Swaps in an antibody Fv against a PqqD family protein

The surface covered by this antibody had two parts: a helical face, where hydrophobic side chains lay among acidic ones, and a neighbouring stretch of strands and loops. It belonged to a PqqD family protein from Enterobacterales. All structures and outcomes here were predicted by computer, and none was checked by experiment.

Target sequence: MNEKFFFISEDVKWKEVNESIIIDPDYALNSTAAFVFKRITDGLSNLQIADALSMEFDADISVITADLEDLLQDMQEEKIIKEATQRN

Starting Fv: VH: QVQLVQSGAEVKKPGASVKVSCKGSGYYFFFTSNHWVRQAPGQRLEWIGEIEAMNGETYYNQKFKGRVTLTVDISASTAYMELSSLRSEDTAVYYCARHTSKYILRRFHFVWGQGTLVTVSS VL: DVVMTQSPLSLPVTPGEPASISCRSSQSLLDEFGFNLLNWYLQKPGQSPQLLIYGASTRKSGVPDRFSGSGSGTDFTLKISRVEAEDVGVYYCMQNLEYPLTFGQGTKVEIK

Co-folded model of the target and the binder:
């Protein structure tokens, strides 16, 4: 998996309420997607997010990496995130 | 393109246990919530519980607490529901359902398995 | 538990005519963000439930526009502007504001 950085799309307004992420107007992220979303806002790459997940949860890094790629692709298709050409 | 395939129909005697499996493919299982719902003949749909794959956290309908155990096998992309101390009233079709999305519009969009008939008879 | 009450429980319809199904919850389904956590499902004979409407009024992608949902808080309505033969089955409302998630009794729609 090649290292990639992402940023939150400019049209997406979001906020953290308690431990949930709300994406205005119609979205609330569950705890698992919020984990990934928060690390994107902190500037972590896909590889760094995969490492964070493998350290936090008892799951095989290969499963985590494959599932993370699918989740990030879905978030891009929904225009929540975009791939950066450089760090944001 | 998530597809959920459940294990086959079961016939059990009162007092036994049943374990139903739900295997998915073509999706990010690690980041899903996995729900179980049943429907007795002629009755409404009844929610049993939920397990989050990432952290193993479970939420049970109090009606079933103590008799139901939800588990996941992340490497096999499979969720399990085990119901113990079976009674004739537990005769139902048991469905697994998964959220395939992370935002509220998709949080309520279950992808359903085909259902597993469990029959409890003496 | 949040009690979901549907009416009518049986709804025979003539093809091409409208249908209306009511769902009432024992407490408000508005969450802290202003969303109504109310879904409508159709279970066709021998099939798993399929989502029609979420958030009380939003059609799932691919659902025909003859289906519409309305209401807020405790009172909700599903309308079918012109019932077609493939619309037969049992319609359920479901709340997902509070655990346990709960369903209405179901409304059986059938052609008369």
């Amino acid at each position: 998996m090649n290292e990639k950085f992402f940023f939150i799309s400019e049209d997406v307004k979001w906020k953290e309420v308690n431990e949930s992420i709300i994406i205005d107007p119609d979205y609330a992220l569950n705890s698992t997607a919020a984990f990934v979303f928060k690390r994107i806002t902190d500037g972590l790459s896909n590889l760094q997010i995969a490492d964070a997940l493998s350290m936090e949860f008892d799951a095989d890094i290969s499963v985590i990496t494959a599932d993370l790629e699918d989740l990030l692709q879905d978030m891009q298709e929904e225009k929540i995130i975009k791939e950066a050409t450089q760090r944001n | 393109q998530v597809q959920l395939v459940q294990s086959g129909a079961e016939v059990k005697k009162p007092g036994a246990s049943v374990k139903v499996s739900c295997k998915g493919s073509g999706y990010y299982f690690f980041f899903t919530s996995n729900h179980w719902v049943r429907q007795a003949p002629g009755q409404r749909l009844e929610w049993i519980g939920e397990i989050e794959a990432m952290n193993g956290e479970t939420y049970y309908n109090q009606k079933f607490k103590g008799r139901v155990t939800l588990t996941v096998d992340i490497s096999a992309s499979t969720a399990y529901m085990e119901l113990s101390s079976l009674r004739s009233e537990d005769t139902a079709v048991y469905y697994c359902a998964r959220h395939t999305s992370k935002y509220i519009l998709r949080r309520f969009h279950f992808v359903w398995g085909q259902g597993t008939l469990v029959t409890v008879s003496s | 538990d949040v009690v979901m009450t549907q009416s009518p429980l049986s709804l025979p319809v003539t093809p091409g005519e409208p249908a209306s199904i009511s769902c009432r919850s024992s407490q408000s389904l508005l969450d802290e963000f202003g969303f109504n956590l109310l879904n409508w499902y159709l279970q066709k004979p021998g099939q798993s439930p399929q989502l029609l409407i979420y958030g009380a009024s939003t059609r799932k992608s691919g659902v025909p526009d003859r289906f519409s949902g309305s209401g807020s808080g405790t009172d909700f309505t599903l309308k079918i502007s012109r019932v077609e033969a493939e619309d037969v089955g049992v319609y359920y409302c479901m709340q997902n504001l509070e655990y346990p998630l709960t369903f209405g009794q179901g409304t059986k729609v059938e052609i008369k």

Numbering runs sequentially along each chain, and antibody residues are marked heavy or light. Each round began from the parent sequence, the best design up to that point.

Round 1 combined heavy N55F and Y103W, and predicted binding was weaker. Heavy N55, in CDR-H2, had rested on target F57, while heavy Y103, in CDR-H3, had no steady partner. The variant could not be placed reliably, so the contacts left the loss unexplained.

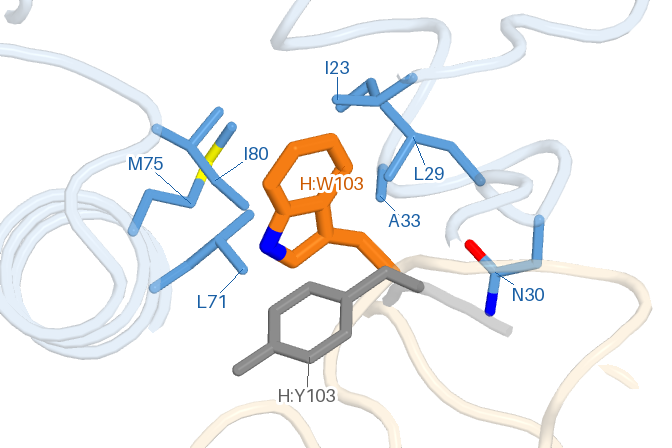
Heavy Y103W is overlaid on the parent pose near target L29, L71 and M75, with the old side chain gray, the new one orange and target residues blue. In every panel, a dashed line is a polar contact in that particular model; the description keeps to bonds found in a majority of the models.

Round 2 tried heavy F31Y and K102N, and computed binding went down. Heavy F31, in CDR-H1, had nestled among target T32, V36, L53, D67, L68 and L71, whereas heavy K102 had no lasting contact. A hydroxyl may have been costly in that largely hydrophobic pocket, though the new pose was uncertain.

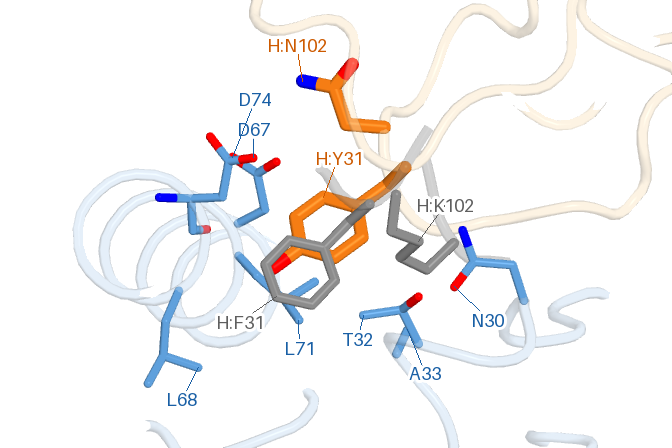
Heavy F31Y and K102N appear with target N30, T32, L68 and L71.

With heavy M54I and L105T in round 3, the modelled interaction got weaker. Heavy M54 had lain against target T32 and F57, and heavy L105 against target Y27. Beta-branched replacements might have fitted less well, but no dependable pose emerged and neither swap could be singled out.

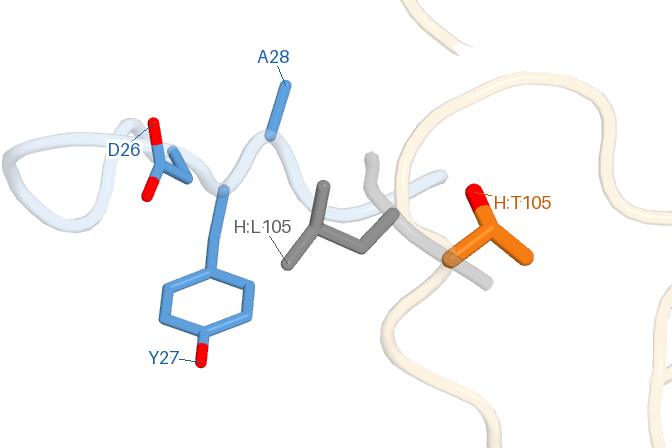
Heavy L105T is overlaid on the parent pose beside target D26, Y27 and A28.

Round 4 paired heavy K102N with light F35W and left predicted binding about the same. Heavy position 102 still lacked a partner, and the larger ring in CDR-L1 shifted from target P25 to D26. Tolerance of heavy K102N here suggested that heavy F31Y had caused the loss in round 2.

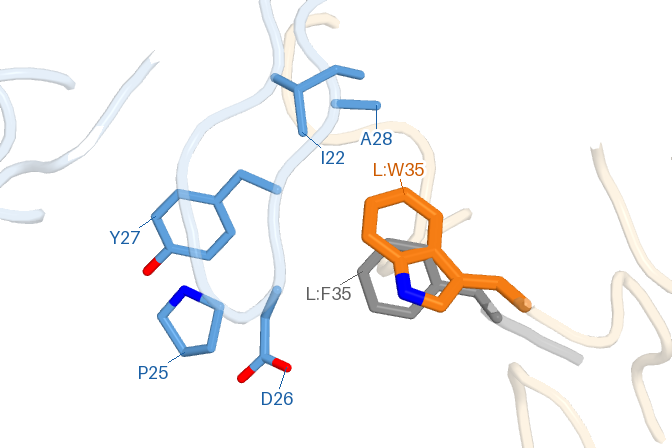
Light F35W is shown with target P25, D26 and Y27.

Light F33V, alone in round 5, hardly moved computed binding. Valine kept the contact with target I22 and exchanged target V17 for K15. Light E32 picked up target V17, perhaps compensating for the missing ring.

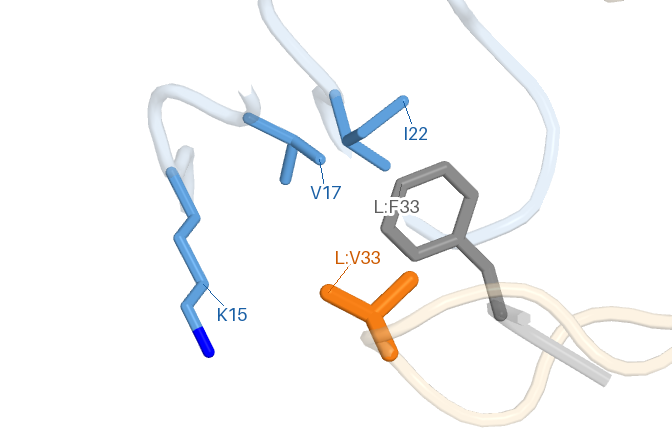
Light F33V appears beside target K15, V17 and I22.

Round 6 introduced heavy S101R and K102D, and the modelled interaction held level. Both positions had been unengaged. Now the arginine formed salt bridges with target D74 and E78, the aspartate's backbone bonded to target N30, and heavy Y103 joined the interface. Contacts with target Y27 and P25 disappeared, however, as did the bridge from heavy R106 to target E78, plausibly cancelling the gains.

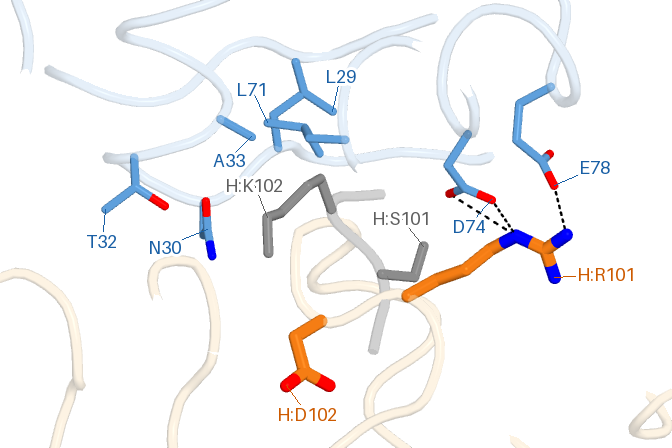
Heavy S101R and K102D are drawn with target N30, D74 and E78.

Heavy I104N and light F35E made predicted binding weaker in round 7. Heavy I104 had only grazed target A28, and light F35 had leaned on target P25. Nearby target D24 and D26 might have repelled the glutamate, but there was no trustworthy pose to check this against.

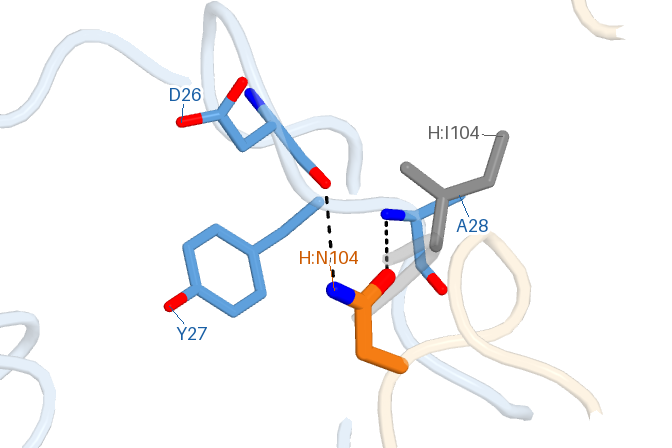
Heavy I104N is shown near target D26, Y27 and A28.

Round 8 brought heavy N55R and R107L, with little change in computed binding. The new arginine stayed on target F57 and added salt bridges to target E19 and E56. The leucine settled on target D26 and A28, where contact had been marginal. Heavy F29 and F31 lost backbone hydrogen bonds, which may have offset these additions.

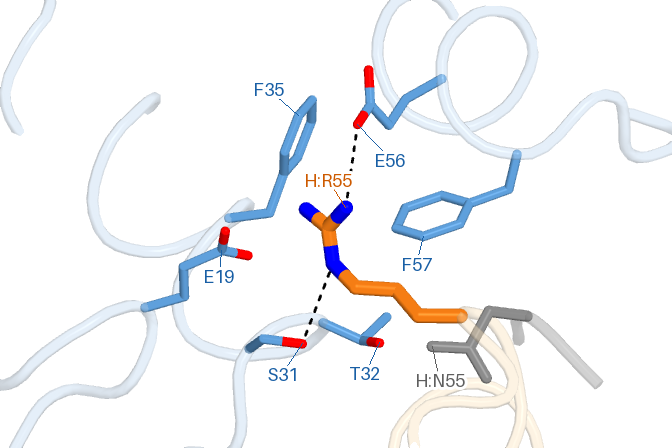
Heavy N55R appears among target E19, S31, E56 and F57.

Round 9 tested heavy K102H alone, and the modelled interaction got weaker. The lysine had held no steady contact and the variant's placement was unreliable, so the cause remained unclear. The starting design was still the parent sequence.

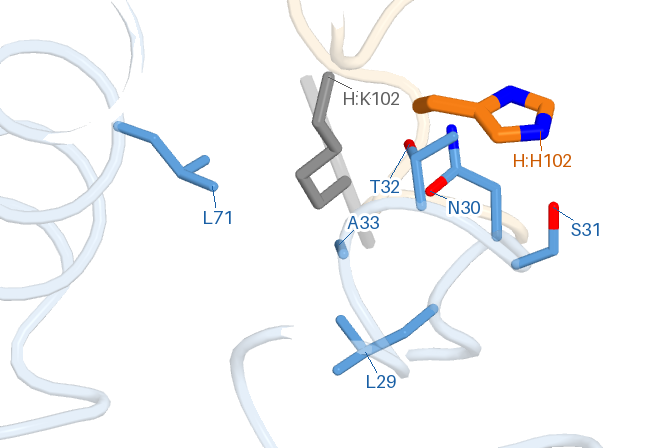
Heavy K102H is overlaid on the parent pose near target N30, A33 and L71.

Round 10 tested heavy I104P, and computed binding went up. Where isoleucine had brushed target A28, proline sat against target D74 on the helical face. Heavy E52 and N55 gained hydrogen bonds to target S31, although heavy F29 and F31 lost backbone bonds and light F33 left target V17. Proline restricts the backbone and may have held CDR-H3 in a better-fitting shape. This variant became the parent sequence.

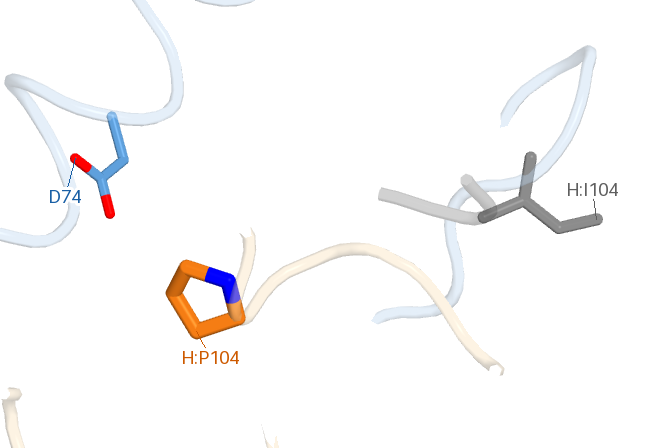
Heavy I104P is shown beside target D74, with the old binder overlaid on the new pose.

In round 11, heavy E57K and light F35N made the modelled interaction stronger. Heavy E57 had been close to the like-charged target E19, and lysine turned that encounter into a salt bridge. Light F35 had covered target P25 and D26; asparagine stayed on the proline and hydrogen-bonded to its backbone and to target D24. Light Y54 took up target D26. Both swaps seemed suited to an acidic surface, and they were carried forward together, their separate contributions unknown.

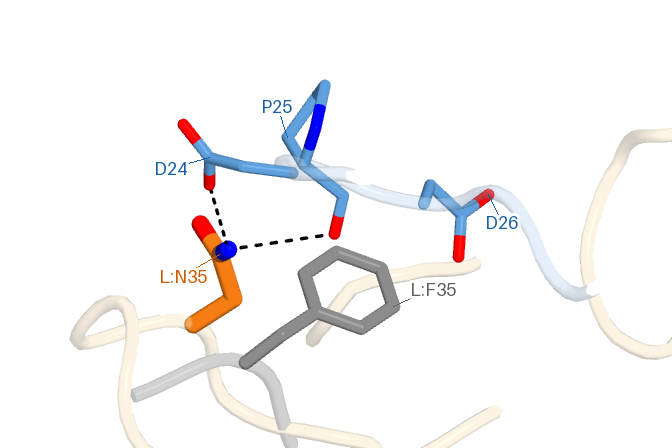
Light F35N is drawn with target D24, P25 and D26.

Round 12 combined heavy F30L and T32N, and predicted binding was stronger. Leucine preserved the contacts with target I64 and D67 while trading target A59 for V63, possibly fitting the helix more closely. Heavy position 32 only skimmed target N30 before and after, so the contacts gave no firm explanation. Both swaps entered the parent sequence.

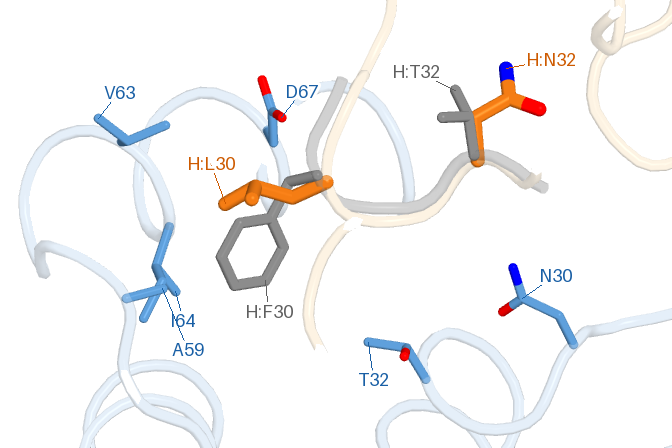
Heavy F30L and T32N appear with target N30, A59, V63, I64 and D67.

With heavy L105H and light F33P in round 13, computed binding went down sharply. By then heavy L105 lay against target Y27, L29 and M75, with a backbone bond to target A28; histidine merely grazed the tyrosine. Light F33 had come to rest on target K13, W14 and D24, and proline kept none of these. Heavy E52 also lost contacts. Stripping two packing sites at once probably explained the size of the drop.

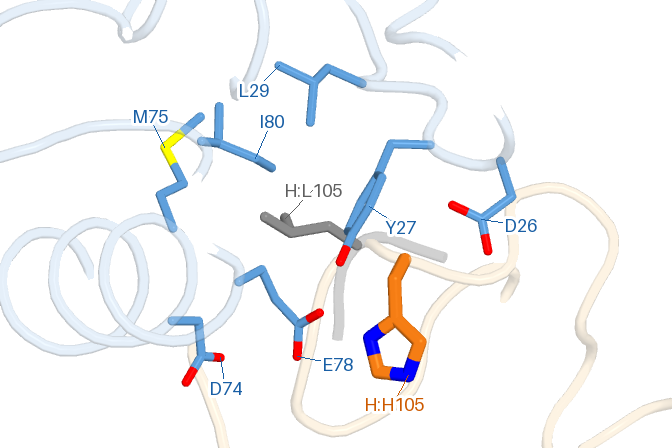
Heavy L105H is shown with target Y27, L29 and M75.

Round 14 tried heavy R106S and light F33L, and the modelled interaction got much weaker. The arginine had both packed and hydrogen-bonded with target Y27 while bridging to target E78; serine reached only the backbone of target D26. Leucine slid from target K13 and W14 to I22 and I23. Since light F33V had been tolerated, albeit in an earlier parent sequence, losing the arginine was the likelier cause.

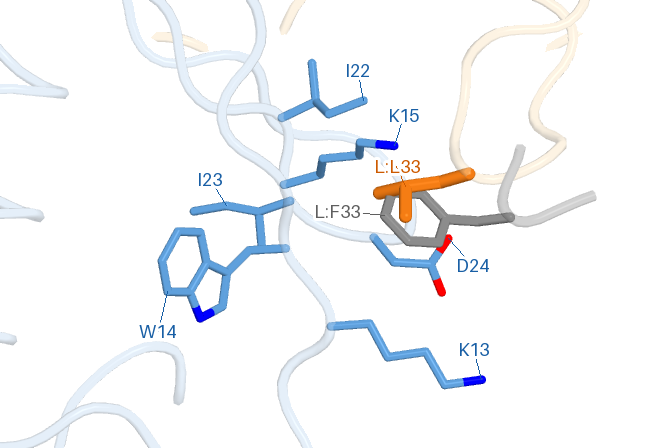
Light F33L appears among target K13, W14, I22, I23 and D24.

Heavy R107F and light E32R, in round 15, left predicted binding far weaker. Phenylalanine still touched target D26 but lacked the arginine's backbone bond there and its contact with target A28. The charge reversal removed the salt bridge from light E32 to target K15. Heavy P104 and L105 lost contacts too, suggesting a wider disturbance of CDR-H3.

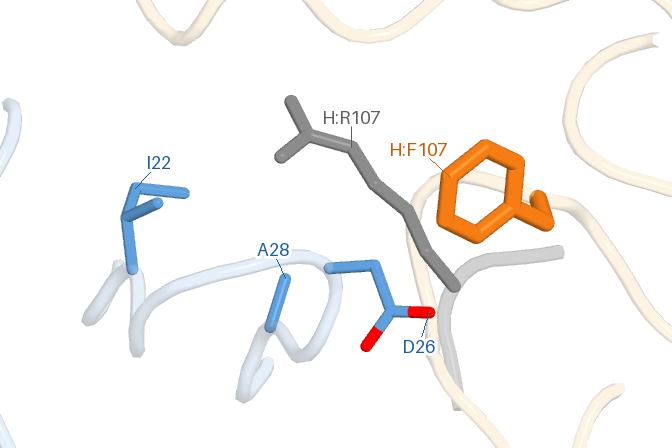
Heavy R107F is drawn beside target I22, D26 and A28.

After heavy M54L in round 16, computed binding was essentially unchanged. Leucine met target T32 and F57 just as methionine had, apparently an equivalent hydrophobic fit. The swap was not kept.

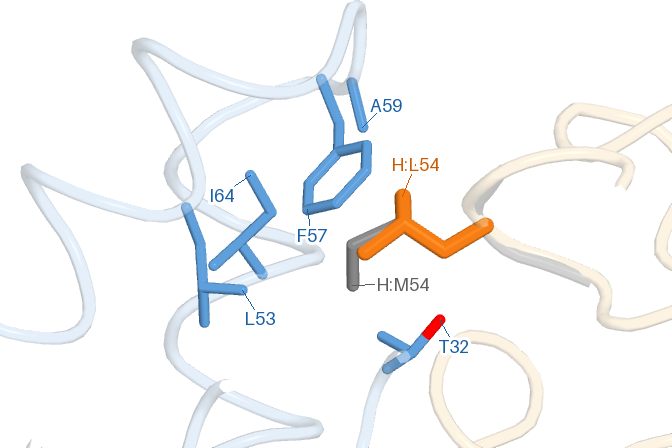
Heavy M54L is shown with target T32, L53 and F57.

Round 17 paired heavy Y28F with heavy R107E, and computed binding went down. The tyrosine had stretched along target D67, D70, L71 and D74, hydrogen-bonding to the last; phenylalanine scarcely reached target D67. Glutamate lost the arginine's hold on target D26 and A28. The missing hydroxyl, repulsion from target D26, or both could have been responsible.

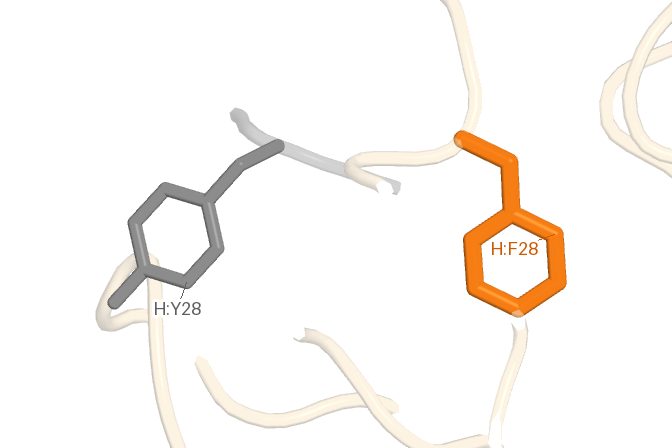
Heavy Y28F is shown with the old binder overlaid on the new pose and no target residue near enough to draw.

The best design was the one from round 12, carrying heavy F30L, T32N, E57K and I104P with light F35N. Its predicted binding was far stronger than the starting design's, and its interface was modelled with confidence.

Final Fv: VH: QVQLVQSGAEVKKPGASVKVSCKGSGYYFLFNSNHWVRQAPGQRLEWIGEIEAMNGKTYYNQKFKGRVTLTVDISASTAYMELSSLRSEDTAVYYCARHTSKYPLRRFHFVWGQGTLVTVSS VL: DVVMTQSPLSLPVTPGEPASISCRSSQSLLDEFGNNLLNWYLQKPGQSPQLLIYGASTRKSGVPDRFSGSGSGTDFTLKISRVEAEDVGVYYCMQNLEYPLTFGQGTKVEIK

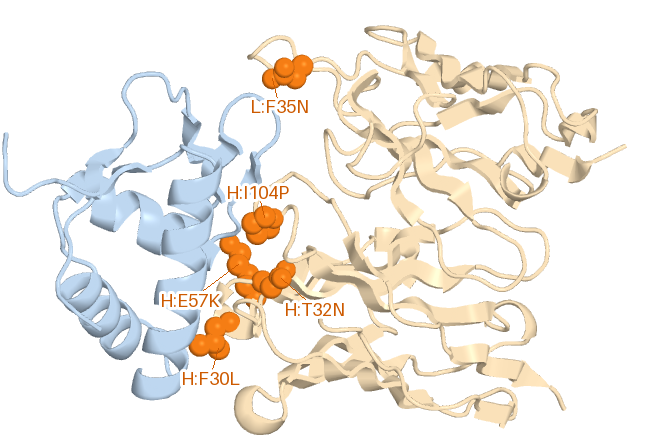
The whole final complex is shown with the target pale blue, the binder pale orange and the changed side chains as orange spheres.

On the helical face, the predictions favored phenylalanine in the pocket at heavy 31, flanked by leucine at heavy 30 and a hydrogen-bonding tyrosine at heavy 28, with methionine or leucine at heavy 54. In CDR-H3 they favored proline at heavy 104, the only gain traced to a single swap, followed by a hydrophobic leucine at 105 and arginines at 106 and 107.

Around these, the preferred design matched polar partners: heavy E52 with target S31 and T32, heavy K57 with target E19, light E32 with target K15, and light N35 with target D24. Although the evidence came mostly from paired swaps, the predictions argued against polar groups at heavy 31 or 105, histidine at heavy 102, proline at light 33, acids near target D26, and breaking established salt bridges. New salt bridges brought no computed benefit when they came at the expense of existing contacts.